Biochemist: The target is a GP-PDE domain-containing protein, with this sequence: MFLIAHRGNINGKVPELENSPDYINAAVSSGYDVEVDVWFQNDEFYLGHDFPQYKTSVEYLRNNKLWCHCKHIEALAKLIDEGVHCFFHKSDDVVLTSRNYLWVFPRKKLVKNSVCVLPGLGYEGTLGLCSGICSDYIERYR

The binder is a nanobody, numbered sequentially along its chain, and it starts as: QVQLVESGGGLVQAEGSLRLSCLVSGDISRVIVMGWYRQAPGKQREFVARIWDSGSIHYADSVRGRFTISKDNSKKTLYLQMGSLQPEDTAVYYCRLLNRGDYWGQGTQVTVSS

What site does it cover?

Structural biologist: Target residues E16, L17, D22, Y23, N25, A26, S29 and E139 in helices, and I10, N11, V14 and R142 in loops. All structures and binding effects here are computed, not measured, and may be mistaken.

The binder's Y37, R50 and R96 gather around target E16, its CDR2 meets L17, D22 and Y23, and its CDR3 reaches N11 and E139. Each design is compared with the reference, the best so far.

Biochemist: Does S56H/R100S loosen the binder's hold?

Structural biologist: Yes, the predicted hold is much weaker. In CDR2, S56 hydrogen-bonds to target D22. In CDR3, R100 forms a salt bridge with target E139 and a backbone hydrogen bond to N11. Histidine may crowd the first spot, and serine may be too short for the second, but the variant has no reliable pose to check.

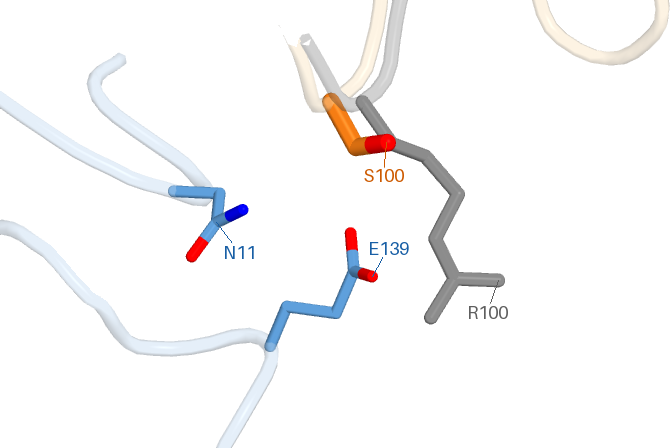
R100S near target N11 and E139, overlaid on the earlier pose, with the old side chain gray, the new one orange and target residues blue. Only one of the repeated predictions is pictured each time, with dashes for its possible hydrogen bonds; only those that persist from model to model count as bonds in the text.

Biochemist: Explain what W52F/D53N does to binding.

Structural biologist: It severely impairs predicted binding, and the pose becomes uncertain. In CDR2, W52 lies against target L17, D22 and Y23, while D53 has no lasting contact. That makes the smaller ring at 52 the likelier cause.

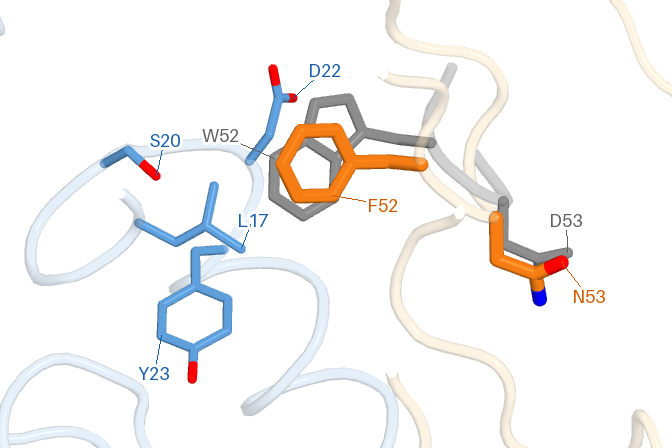
W52F/D53N with target L17, D22 and Y23.

Biochemist: Does V31T/R100L do anything to binding at all?

Structural biologist: Yes, it greatly strengthens predicted binding and becomes the reference. Position 31 in CDR1 has no stable contact either way. L100 keeps the backbone bond to target N11 and still rests against E139, whose salt bridge now comes from the binder's R30. Leucine may supply the packing while R30 supplies the charge, though V31T could also contribute.

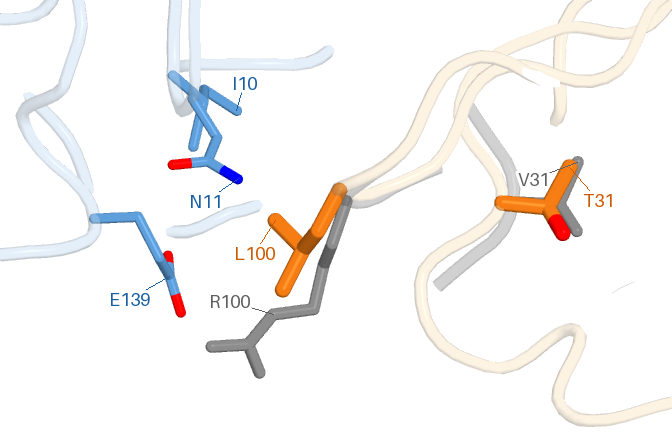
V31T/R100L with target I10, N11 and E139.

Biochemist: Does R30K/S54L weaken the grip?

Structural biologist: Yes, sharply, in the prediction. In CDR1, K30 loses arginine's bridge to target E139 and finds no other partner, so positive charge alone seems insufficient. In CDR2, S54 only grazes target D22, whereas L54 settles against N25 and S29. The pair loses despite that added packing.

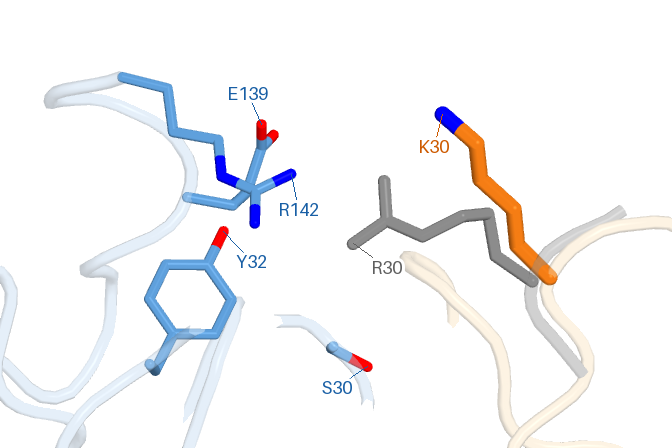
R30K with target E139 and R142.

Biochemist: What does W52F/L100R do to binding?

Structural biologist: It is predicted to impair binding badly. F52 keeps target D22 and Y23 but loses L17, and R100 regains its bridge to E139. Binder I32 now touches target Y23, but Y37 loses its packing on E16 and R50 its salt bridge there. The disturbance extends beyond the mutated positions.

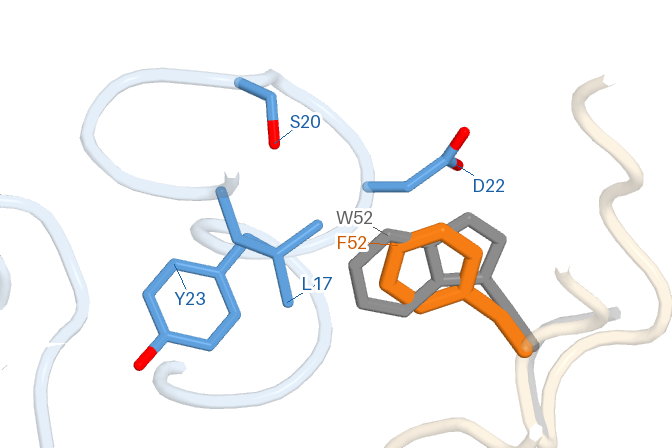
W52F with target L17, D22 and Y23.

Biochemist: Does H58K/L100R make any difference?

Structural biologist: Yes, modelled binding is far weaker. In CDR2, H58 hydrogen-bonds to target D22 and leans against it. Lysine there and arginine near E139 might seem to suit those acids, but no dependable pose emerges, so the contacts cannot explain the loss.

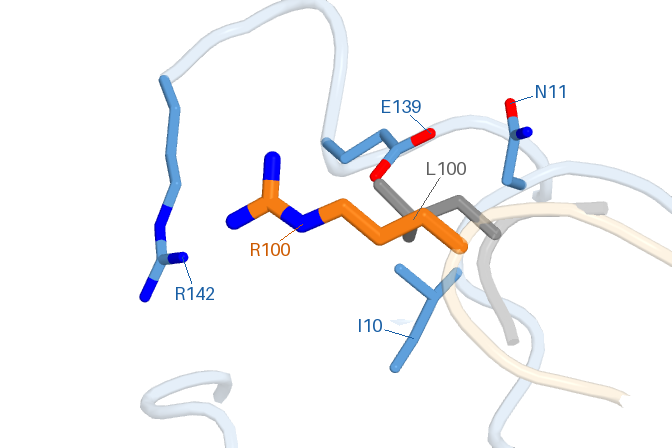
L100R with target N11, E139 and R142.

Biochemist: Is the hold reduced by S54L/H58N?

Structural biologist: No, the predicted hold is firmer, and this becomes the reference. L54 replaces serine's glancing contact with packing against target N25 and S29, plausibly covering more of that helix. N58 gives up histidine's packing but keeps a hydrogen bond to D22. Neither mutation earns sole credit, but the result suggests R30K drove the earlier loss involving L54.

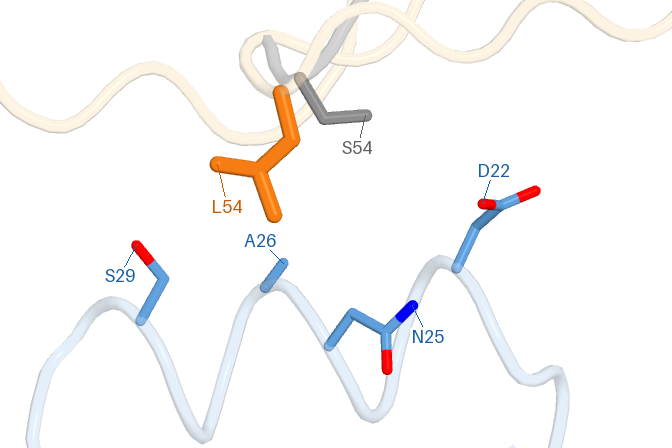
S54L with target D22, N25, A26 and S29.

Biochemist: Explain the effect of R30W/N58Y.

Structural biologist: Computed binding suffers greatly, with no convincing pose. Tryptophan cannot reproduce R30's salt bridge to target E139, and tyrosine may be too long to bond with D22 as N58 does.

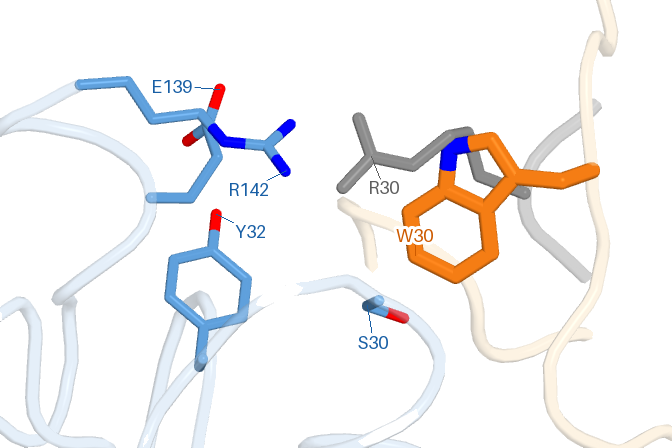
R30W with target E139 and R142.

Biochemist: On this reference, does W52F/L100R change anything?

Structural biologist: Yes, it greatly weakens predicted binding. F52 retains only target D22, losing L17 and Y23. R100 bridges to E139 and keeps the backbone bond to N11, but lacks the packing L100 now makes on N11. The salt bridge apparently cannot repay the lost packing.

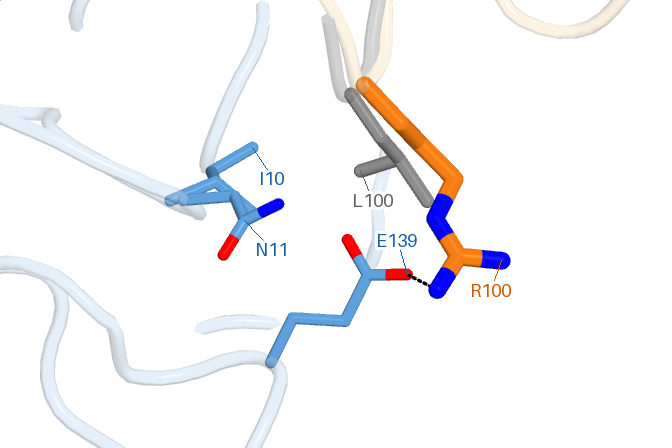
L100R with target I10, N11 and E139.

Biochemist: Does I32W/R96L lessen the hold?

Structural biologist: Yes, the modelled hold drops steeply and the placement is unclear. In CDR1, I32 just brushes target I10 and A26, and tryptophan may not fit there. In CDR3, leucine removes the charge that pairs R96 with target E16.

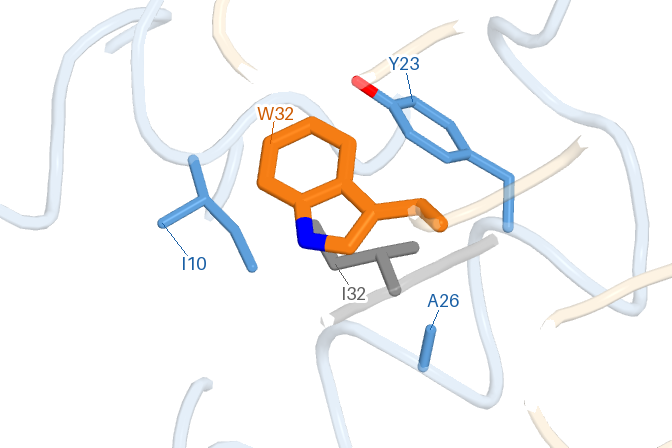
I32W with target I10, Y23 and A26.

Biochemist: How does R50Y/S56L affect binding?

Structural biologist: It heavily impairs predicted binding, leaving no trustworthy pose. In CDR2, R50 bridges to target E16 and lies against L17, while S56 bonds to D22. Tyrosine lacks the charge and leucine the hydroxyl, so both acids probably lose a partner.

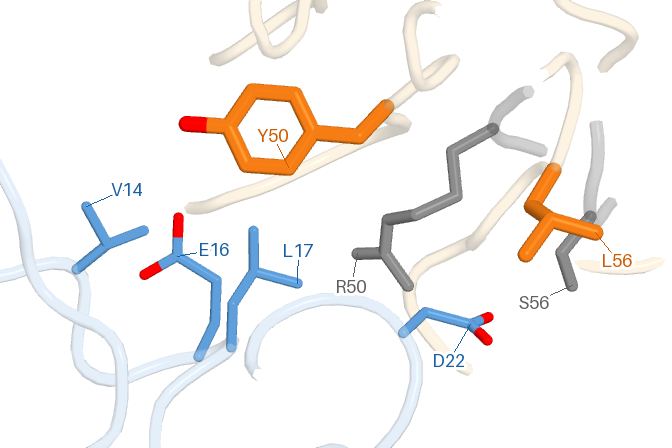
R50Y/S56L with target E16, L17 and D22.

Biochemist: Does W52L/L100N have any effect?

Structural biologist: Yes, binding is expected to be much weaker, and the pose is unresolved. Leucine probably cannot span target L17, D22 and Y23 as W52 does. Asparagine puts a polar amide where L100 packs against N11 and E139.

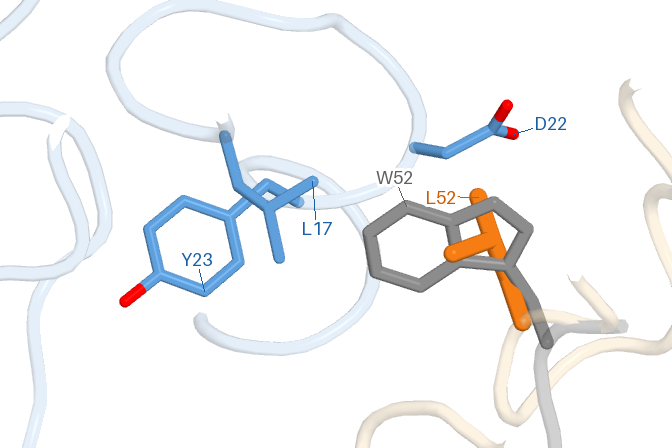
W52L with target L17, D22 and Y23, overlaid on the earlier pose.

Biochemist: Does W52K/S56N relax the binder's grip?

Structural biologist: Yes, drastically, by the prediction, and no clear pose remains. Lysine could in principle pair with target D22, but lacks W52's flat face for L17 and Y23. Asparagine can hydrogen-bond, yet may not fit where the smaller S56 meets D22.

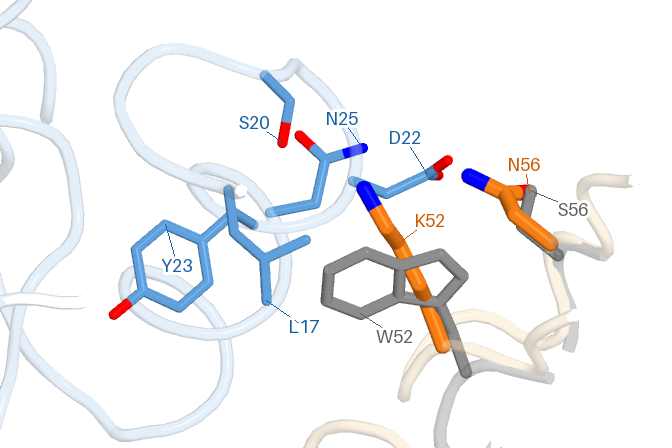
W52K/S56N with target L17, D22 and Y23, overlaid on the earlier pose.

Biochemist: Explain what N58S/L100R does.

Structural biologist: It strongly impairs computed binding. S58 loses the hydrogen bond to target D22, presumably because it is too short. R100 again exchanges packing on N11 for a bridge to E139, and binder R50 loses its contact with target L17.

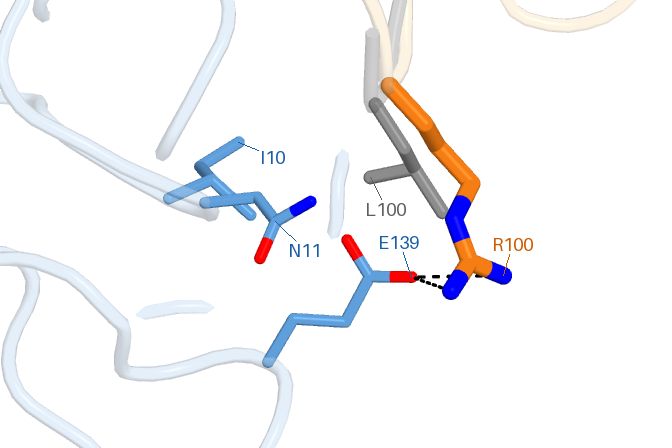
L100R with target I10, N11 and E139.

Biochemist: Does N58S/L100F alter binding at all?

Structural biologist: Yes, predicted binding is much weaker. Serine again misses target D22. F100 keeps the backbone bond to N11 and the contact with E139, but not leucine's packing on N11. Both N58S designs lose, which casts suspicion on serine, although both also replace L100.

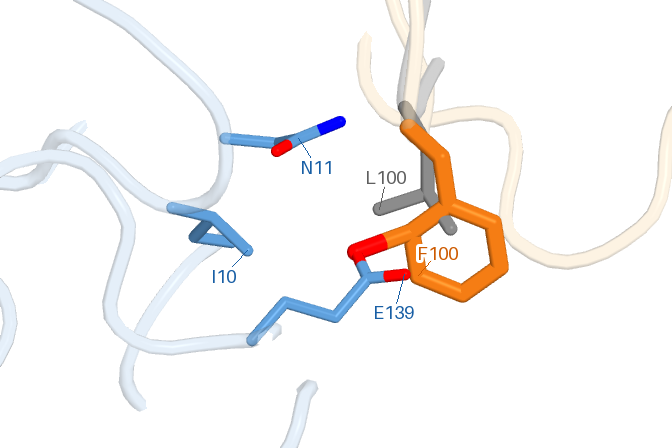
L100F with target I10, N11 and E139.

Biochemist: Does N58D/L100R reduce the hold?

Structural biologist: Yes, the predicted reduction is large. D58 replaces a hydrogen bond to target D22 with a nearby negative charge, which should repel it. R100 bridges to E139 but stops packing on N11. Binder Y37 also loses its packing on target E16, R50 its bridge to E16, and L54 its contact with S29.

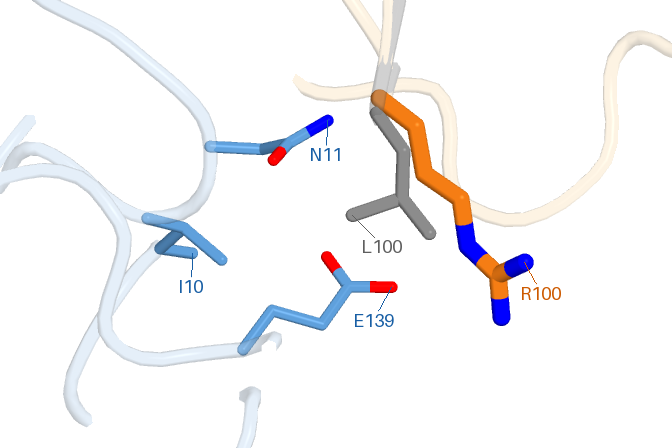
L100R with target I10, N11 and E139.

Biochemist: What happens to binding with I32L/L100M?

Structural biologist: It is far worse in the prediction. L32 packs against target I10 and A26, which isoleucine only skims. M100 keeps the backbone bond and E139 contact while shifting its packing from N11 to I10, and binder W52 gains target A26. These contacts do not explain the loss, and added packing is no guarantee of improvement.

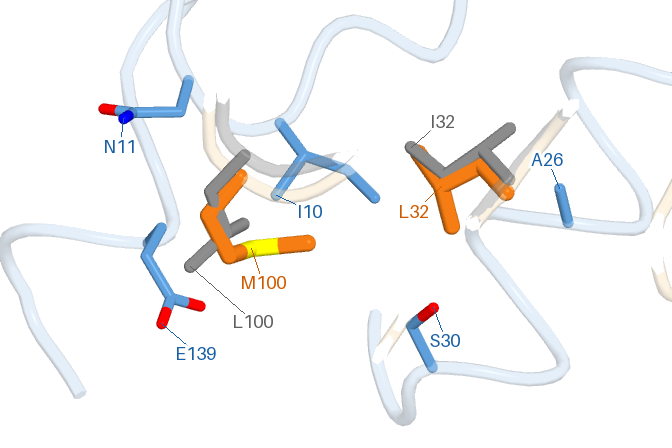
I32L/L100M with target I10, N11, A26 and E139.

Biochemist: Does R30T/V33M do anything to binding?

Structural biologist: Yes, it weakens modelled binding greatly. T30 leaves target E139 without arginine's salt bridge. Position 33 in CDR1 scarcely reaches target L17 with either side chain, and binder L98 loses its packing on target V14. The missing bridge is a plausible cause, though M33 may share responsibility.

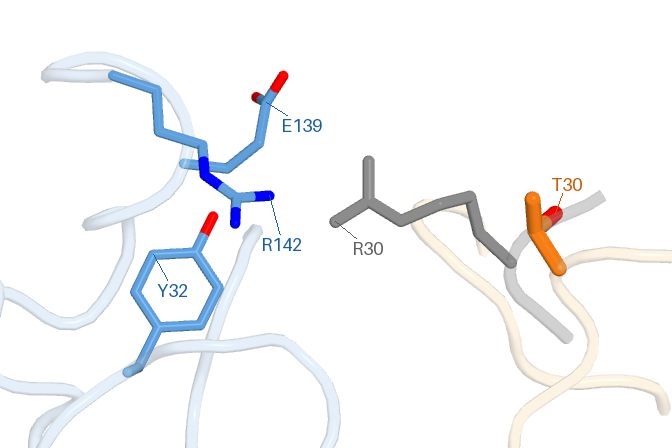
R30T with target E139 and R142.

Biochemist: Which design comes out best overall?

Structural biologist: The one carrying V31T/S54L/H58N/R100L. It has a confidently modelled interface and is predicted to bind far better than the start. Its sequence is: QVQLVESGGGLVQAEGSLRLSCLVSGDISRTIVMGWYRQAPGKQREFVARIWDLGSINYADSVRGRFTISKDNSKKTLYLQMGSLQPEDTAVYYCRLLNLGDYWGQGTQVTVSS

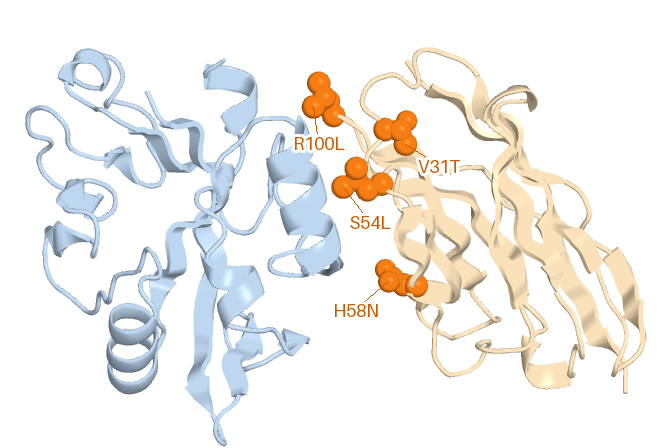
The final complex, with the target pale blue, the binder pale orange and the side chains that differ from the start as orange spheres.

Biochemist: So what does this target want from a binder?

Structural biologist: The predictions favor partners for its acids, with well-fitted packing between them. Target E16 takes salt bridges from binder R50 and R96 and a hydrogen bond from Y37. Target D22 suits the small, neutral donors S56 and N58. Target E139 pairs with binder R30, even with the target's positive R142 nearby.

For packing, they favor tryptophan at binder position 52 across target L17, D22 and Y23, and leucines at 54 against N25 and S29, at 98 against V14, and at 100 against N11 and E139.

They disfavor replacing W52, R30 or L100, removing the arginines around target E16, enlarging S56, or putting an acid beside target D22. Restoring arginine at 100 never comes out ahead, even when it forms a salt bridge. Since the mutations all come in pairs, each of these preferences remains an inference.